# Tuning a nanobody against aspartate 1-decarboxylase

The starting design is a 121-residue nanobody that sits along a strand of bacterial aspartate 1-decarboxylase, pairing with it backbone to backbone and reaching over to a nearby loop and helix.

Target sequence: MAYRKMLKSKIHRACVTQADLDYEGSITISPELLKAANILPYEAVNVWNITAGTRFETYAITGEKGSTDICVNGAAAHLVTPGDLVIIASFTQILEEDCAAHEPTVVFVDQFNRLKEIRPERIGVKNKIPCSA

Starting nanobody: QVQLVESGGGLVQPGGSLRLSCAASGFNFRYKAINWVRQPPGKGLEWVSGIFGSEDITTYADSVEGRFTIIRDNDKKMVYLQMTSLKTEDTAVYYCARYPDDEYNNELDHEGQGTQVTVSS

Computed backbone of the complex, before any changes:
């Protein structure tokens, strides 16, 4: 019996609104976004900073209901600037025999971190850009 | 073609109730957030409420929280706004709206004529 670490979900192009060095290492995300991305409080997430090109792992904590804030807390706050666009990704262990049916969830947000769309991840063939062009 | 068609507006007294409907077609309804926005007389558009995909996640403007309920029927491609405890400041044309398919465009679009809600003694 073998498990593979598979992408579970991502919140795509979310905007970092705060960076707080004086708090415990975490990322604060609204309960609505966490539910949309199937991320539990204290669940480990990877944060990939599109704007700055940095990345780090942390855990999620629940923000206020209806808040549009995404706050990077603790030492990871050095890796972001408010206004940066990030991908917040979660992973899970899937039995190898179940991996073929696995569909990660993508959560799209607007510039205020409000939900736009929640759907399965699509294969990226719709943007057929040559690698060397 | 994307279509969002609003109905159910009318004249009600303060404290009354009304249920608005939004019929959707021309896009993958189950994956898109649908929002209600409103335009009070002589003012700009104001976001009221949103409901998301298959998650049944709802959000509300502070001014309507506790009084309005947004409801979604994915099979019928319908969104409803159940309004209660209506106030005169709720008077507006109500539109349902969605985000464009362009992932870089974050402007809420409304396509329909809207439905007039008038709250008056």
């Amino acid at each position: 019996m073998a498990y593979r670490k598979m992408l579970k979900s991502k919140i795509h192009r979310a905007c970092v609104t705060q960076a707080d060095l004086d708090y415990e290492g975490s990322i604060t995300i609204s309960p609505e976004l966490l539910k949309a991305a199937n991320i539990l409080p204290y669940e480990a997430v990877n944060v990939w900073n599109i704007t700055a090109g940095t990345r780090f792992e942390t855990y999620a904590i629940t923000g206020e209901k209806g808040s549009t804030d995404i706050c990077v807390n603790g030492a990871a706050a050095h890796l972001v600037t408010p206004g940066d666009l990030v991908i917040i990704a979660s992973f899970t262990q899937i039995l190898e025999e179940d991996c073929a049916a696995h569909e990660p969830t993508v959560v799209f947000v607007d510039q205020f971190n409000r939900l736009k769309e929640i759907r399965p991840e699509r294969i990226g063939v719709k943007n057929k850009i040559p690698c060397s062009a | 073609q994307v279509q969002l068609v609003e109905s159910g507006g009318g004249l009600v007294q303060p404290g009354g109730s009304l249920r608005l409907s939004c019929a959707a077609s021309g896009f993958n309804f189950r994956y898109k957030a649908i929002n209600w926005v409103r335009q009070p007389p002589g003012k700009g558009l104001e976001w009221v409420s949103g409901i998301f995909g298959s998650e049944d996640i709802t959000t509300y403007a502070d001014s309507v929280e506790g009084r309005f309920t947004i409801i979604r029927d994915n099979d019928k491609k319908m969104v409803y706004l159940q309004m209660t405890s209506l106030k005169t400041e709720d008077t507006a044309v109500y539109y349902c709206a969605r985000y464009p398919d362009d992932e870089y465009n974050n402007e809420l679009d409304h396509e329909g004529q809207g439905t007039q809600v008038t709250v008056s003694s």

Numbering is sequential along each chain, with no antibody scheme. The binder's Tyr31 and Ala33 make backbone hydrogen bonds to target Ile118 and Lys116, while its Lys32 forms a salt bridge with target Glu117. Binder Phe52 and Ile57 cover target Leu115, and binder Tyr99 and Asn106 meet target Asp110 and Lys116.

All structures and binding outcomes here are computational predictions, not measurements. Each design mutates the parent sequence, meaning the best binder so far.

## 1. N106G

For N106G, predicted binding to the target is far lower. Asn106 hydrogen-bonds to target Gln111 and Lys116, whereas the glycine variant has no reliable placement. Losing those bonds and loosening the loop could both contribute.

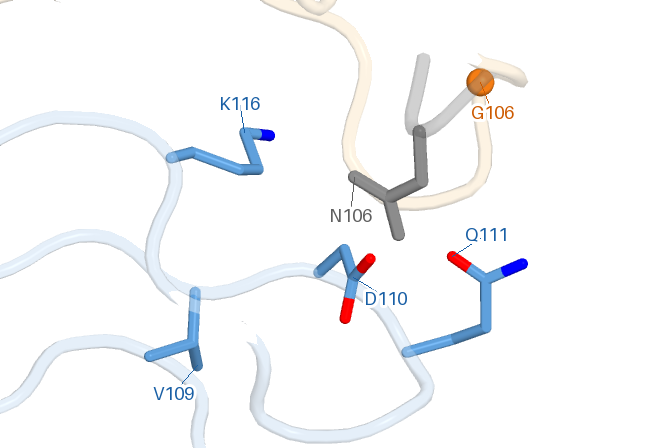
N106G overlaid on the earlier pose, with the old residue in gray, the new in orange, and target Asp110, Gln111 and Lys116 in blue. Throughout, dashed lines are the polar contacts of just the one model drawn; only those that persist from model to model count as bonds in the text.

## 2. A33W+N106Q

The A33W+N106Q variant's computed affinity decreases sharply, and no convincing pose emerges. Ala33 lies against target Lys116 where the backbones pair, so tryptophan may not fit. Glutamine also lengthens a hydrogen-bonding side chain, and either mutation could be responsible.

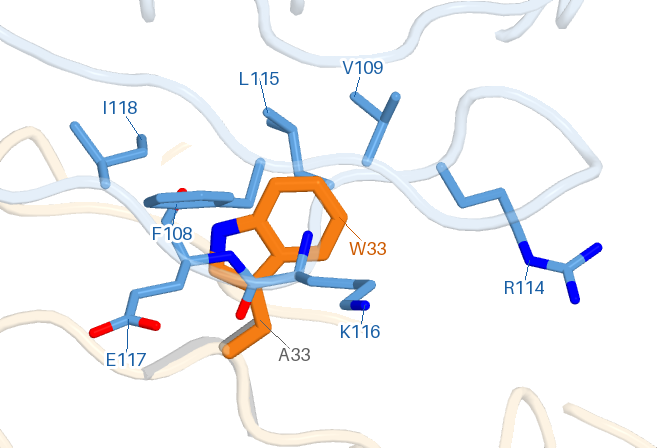
A33W overlaid on the earlier pose, beside target Leu115, Lys116 and Glu117.

## 3. R30D+T58A+N106D

If the binder takes on R30D+T58A+N106D, its engagement with the target is expected to be enhanced. Asp106 turns the neutral hydrogen bond with target Lys116 into a salt bridge and bonds to the backbone of target Gln111. Binder position 30 makes no lasting contact either way, Ala58 only grazes target Glu32, and binder Ile57 loses its packing there. The salt bridge is a plausible cause, though it is not tested alone. All three mutations carry forward.

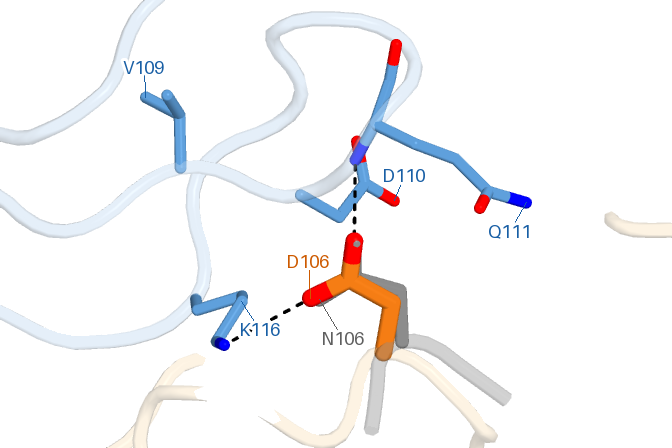
N106D beside target Asp110, Gln111 and Lys116.

## 4. A58N+Y104Q+D106R

With the parent sequence as the baseline, A58N+Y104Q+D106R lowers predicted affinity. Arg106 reaches the backbone of target Arg13 but gives up the salt bridge to target Lys116. Binder Gln104 loses most of tyrosine's packing against that same arginine, while position 58 stays marginal. Either loss could explain the drop.

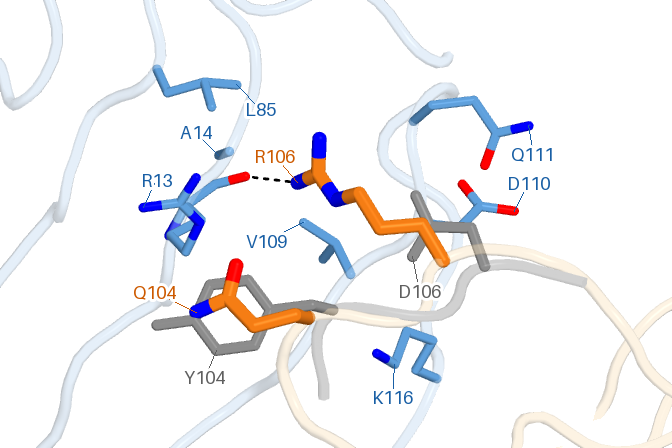
D106R and Y104Q with target Arg13, Asp110, Gln111 and Lys116.

## 5. N105D

If N105D goes ahead, the parent sequence is predicted to be roughly matched as a binder. Both residues hydrogen-bond to target Lys116 through their backbone, which probably explains why the swap matters little. The parent keeps Asn105.

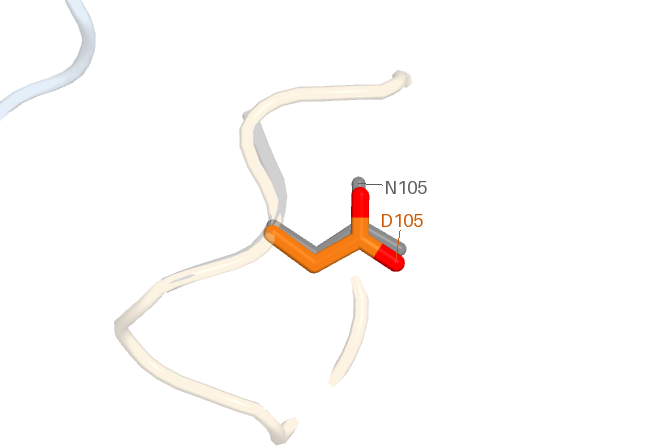
N105D, with no target residue near enough to be drawn.

## 6. Y99Q

For Y99Q, modelled binding is much lower. Tyr99 hydrogen-bonds to target Asp110 and rests against both it and target Lys116. Glutamine can also form hydrogen bonds, yet the variant finds no dependable pose, suggesting that the ring's shape and reach matter.

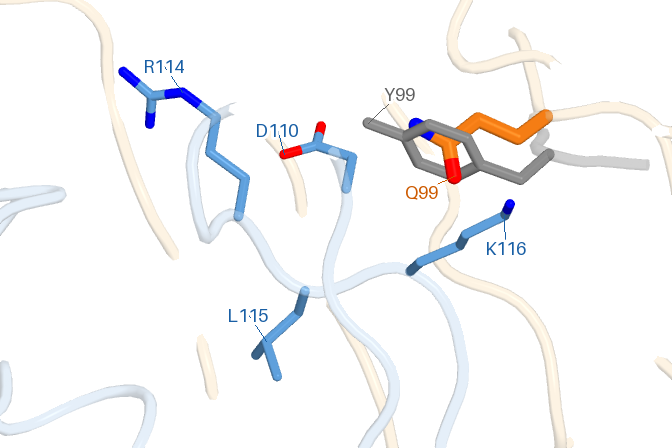
Y99Q near target Asp110, Arg114, Leu115 and Lys116.

## 7. E55D+E103I

The E55D+E103I variant's predicted affinity increases. Like the glutamate before it, Ile103 lies against target Phe108 and bonds through its backbone to target Lys116. Binder position 55 has no stable contact before or after, and binder Asn105 loses its backbone bond. The contacts alone don't explain the gain, but a hydrophobic side chain may suit the phenyl ring better than a carboxylate. Both mutations join the parent sequence.

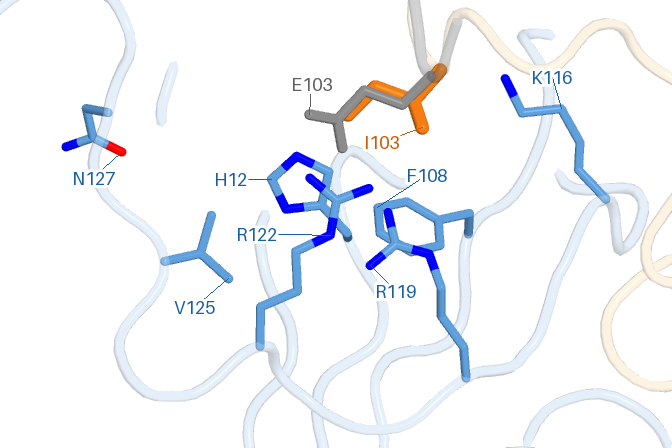
E103I among target His12, Phe108, Lys116 and Arg119.

## 8. Y31N

If the binder takes on Y31N, its engagement is expected to be impaired. Asn31 keeps the backbone bond to target Ile118 and adds a hydrogen bond to target Glu117, but tyrosine's packing over target Arg119 and Pro120 disappears. The new polar contact apparently cannot replace a broad ring surface.

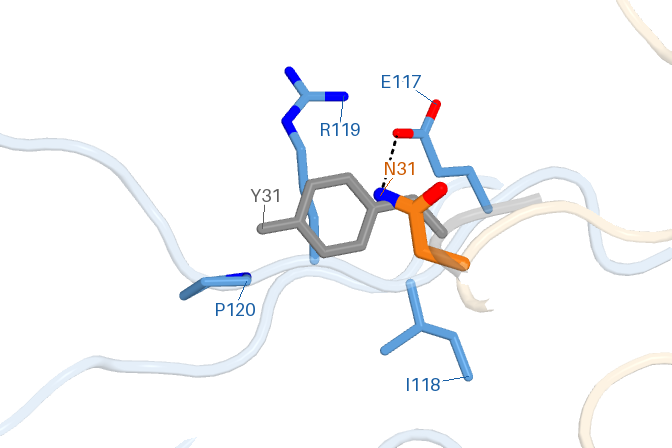
Y31N beside target Glu117, Ile118, Arg119 and Pro120.

## 9. Y31E

Against the parent sequence, Y31E lowers computed affinity. Glu31 retains the backbone bond and gains a salt bridge to target Arg122, but it leaves target Pro120 uncovered and brings negative charge near target Glu117. Repulsion may contribute, though the loss shared with asparagine is the proline contact.

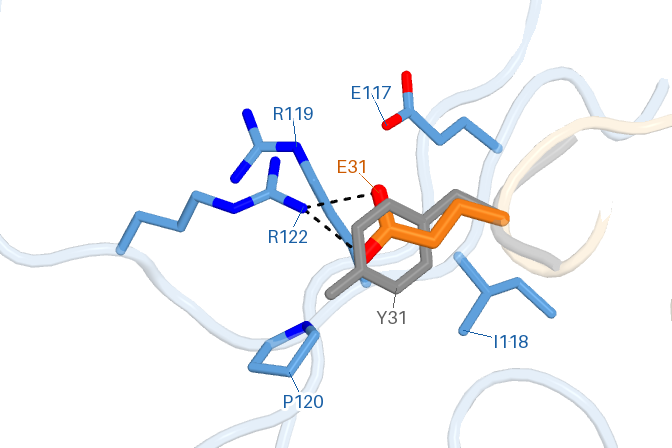
Y31E with target Glu117, Arg119, Pro120 and Arg122.

## 10. Y99R

If Y99R goes ahead, the parent sequence remains by far the better predicted binder. Arg99 still touches target Lys116 but loses target Asp110, despite their opposite charges. The original backbone bonds from binder Tyr31 and Ala33 also go, suggesting that the disturbance spreads to the strand pairing.

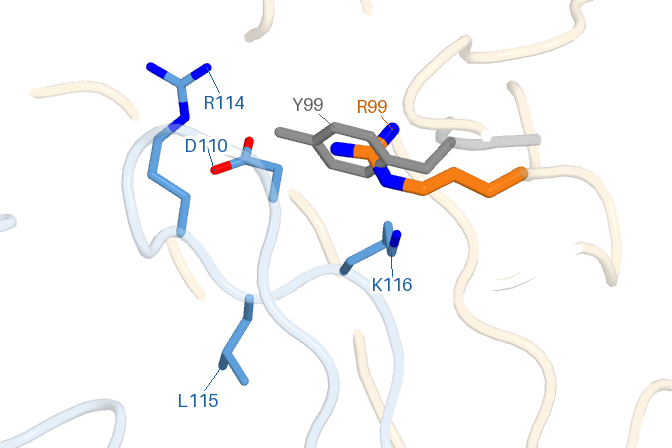
Y99R near target Asp110, Arg114 and Lys116.

## 11. F52V

For F52V, predicted binding is higher. Val52 keeps phenylalanine's contacts with target Leu115 and Ile118 and adds target Glu117. Elsewhere, binder Tyr31 also gains that glutamate, binder Asp55 meets target Lys35, and binder Glu65 forms a salt bridge with target Lys65. The smaller hydrophobic residue may let the surfaces settle closer together. F52V carries forward.

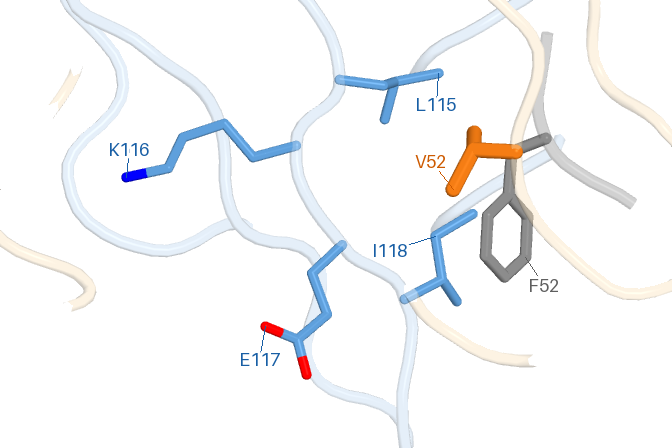
F52V against target Leu115, Glu117 and Ile118.

## 12. G53A+Y99A+D106T

The G53A+Y99A+D106T variant's modelled affinity decreases steeply, leaving no trustworthy pose. It removes both the ring and the carboxylate that hold target Asp110 and Lys116, and adds a methyl group near target Ile118. The first two changes look more damaging, but their effects can't be separated.

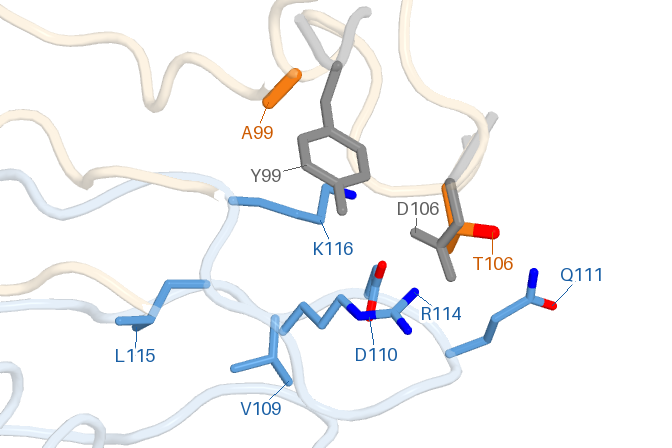
D106T and Y99A overlaid on the earlier pose, with target Asp110, Gln111 and Lys116.

## 13. K32Y+V52Y+Y99W

If the binder takes on K32Y+V52Y+Y99W, its engagement is predicted to be severely impaired. No reliable complex forms in the model. Tyr32 cannot keep lysine's salt bridge to target Glu117, Tyr52 restores bulk where trimming helps, and Trp99 lacks tyrosine's hydroxyl. Any of these binder changes could contribute.

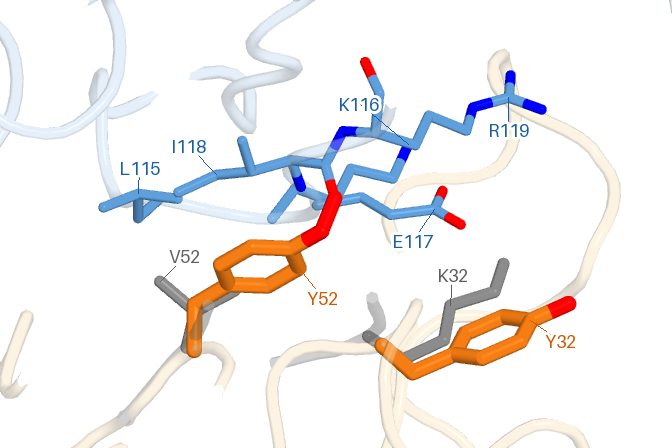
V52Y and K32Y along target Leu115, Glu117 and Ile118.

## 14. I34M+V52I+I103E

Relative to the parent sequence, I34M+V52I+I103E lowers expected affinity. Position 34 has no consistent target contact and Ile52 keeps valine's partners, although Tyr31 loses target Glu117. Binder Glu103 gains a hydrogen bond to target His12 but returns a charge beside target Phe108. That fits a hydrophobic preference at 103 without proving it.

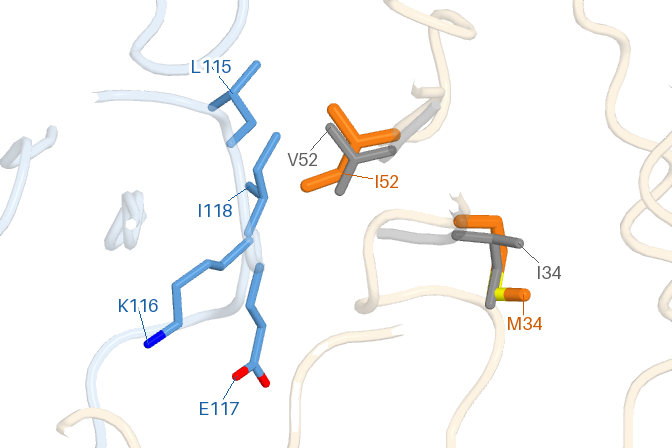
V52I and I34M with target Leu115, Glu117 and Ile118.

## 15. Y31R+I57R+D106K

If Y31R+I57R+D106K goes ahead, the parent sequence is predicted to bind far better. The variant cannot be placed with confidence. In the parent, the three positions touch target Arg119, Lys35 and Lys116 respectively, so each mutation puts positive charge by a basic residue. Repulsion and lost packing are both plausible.

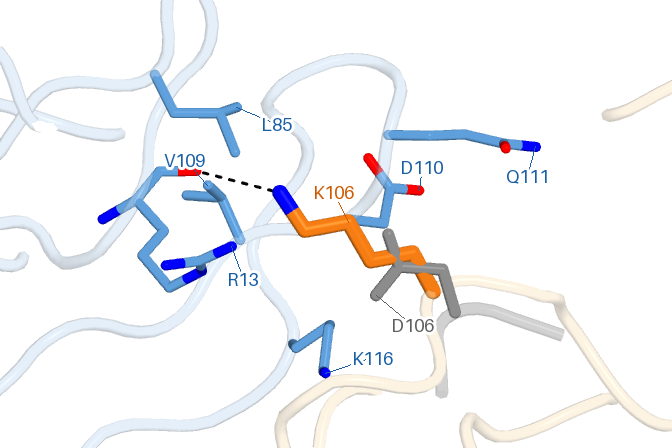
D106K near target Arg13, Asp110, Gln111 and Lys116.

## 16. G53L+Y99E

For G53L+Y99E, computed binding is far lower, with no settled pose. Gly53 just brushes target Ile118, and leucine may crowd that spot. Binder Glu99 would also replace a hydrogen-bond donor to target Asp110 with a like charge.

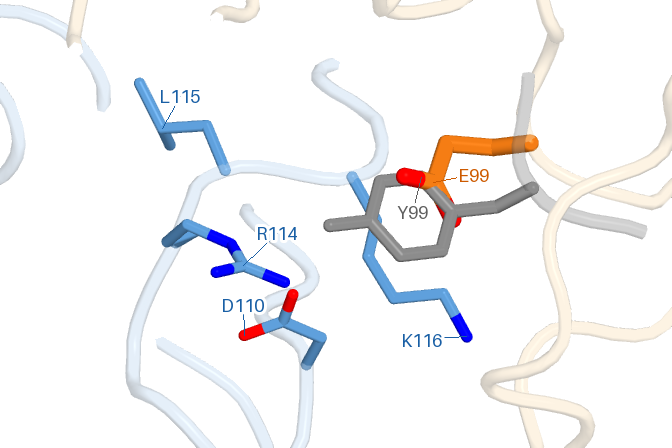
Y99E beside target Asp110, Arg114 and Lys116.

## 17. A33V+D55E+I103D

The A33V+D55E+I103D variant's predicted affinity decreases. Val33 keeps its backbone bond and picks up target Leu115, but binder Val52 loses that leucine and target Glu117. Binder Glu55 retains little contact with target Lys35. Binder Asp103 forms salt bridges with target Arg119 and Lys126 while sitting close to the acidic target Glu117. The new bridges apparently don't offset the combined costs.

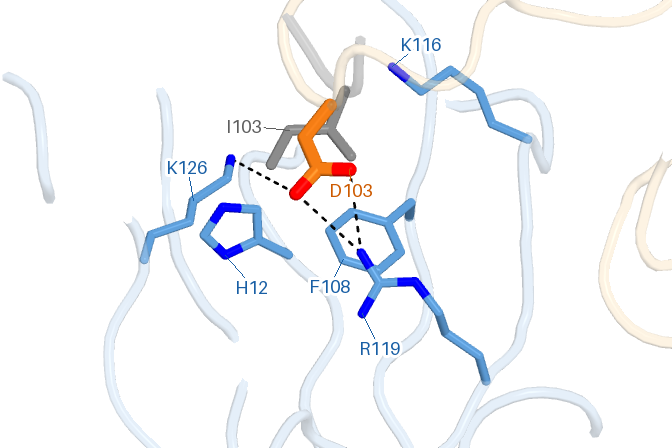
I103D among target Phe108, Lys116, Arg119 and Lys126.

## 18. Y31D+Y99W+I103D

With the parent sequence as the baseline, Y31D+Y99W+I103D greatly lowers modelled affinity. Asp31 loses target Pro120, and both new aspartates lie near target Glu117. Binder Trp99 spreads onto target Arg114 and Leu115 but drops the hydrogen bond to target Asp110. The penalty may well be shared.

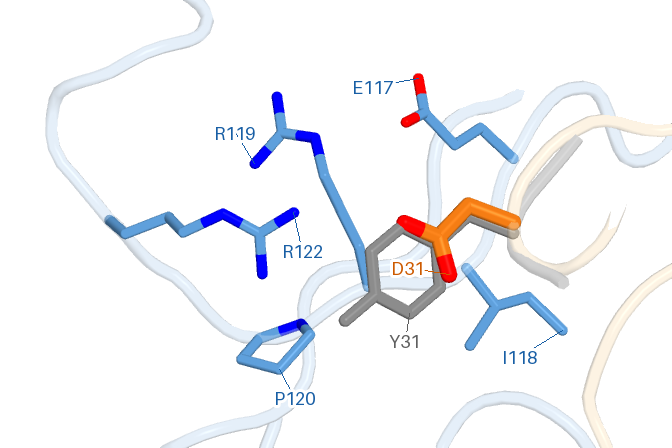
Y31D beside target Glu117, Ile118, Arg119 and Pro120.

## What this target wants from a binder

The best overall is design 11, which carries R30D+F52V+E55D+T58A+E103I+N106D. It is predicted to bind far better than the starting design, with a confidently modelled interface.

Final nanobody: QVQLVESGGGLVQPGGSLRLSCAASGFNFDYKAINWVRQPPGKGLEWVSGIVGSDDIATYADSVEGRFTIIRDNDKKMVYLQMTSLKTEDTAVYYCARYPDDIYNDELDHEGQGTQVTVSS

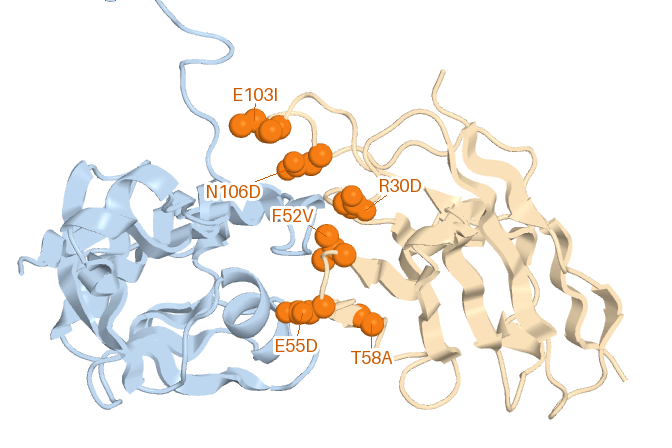
The whole final complex, with the target pale blue, the binder pale orange, and side chains that differ from the start as orange spheres.

The predictions favor a binder that pairs with the target strand through the backbones of positions 31 and 33. They favor tyrosine at 31 to cover target Arg119 and Pro120, and tyrosine at 99 to hold target Asp110 and Lys116. Every design that replaces Tyr99 fares far worse. At binder position 52, compact valine is preferred to phenylalanine against target Leu115 and Ile118.

Other preferences rest mainly on combined mutations and are less certain: aspartate at 106 to pair with target Lys116, isoleucine at 103 against target Phe108, lysine at 32 opposite target Glu117, and small residues at 33 and 53.

The predictions argue against added bulk along the paired strand, acidic side chains near target Glu117, and positive charge at binder position 106. An extra hydrogen bond or salt bridge is no guarantee of improvement here, especially when existing packing is lost in the exchange.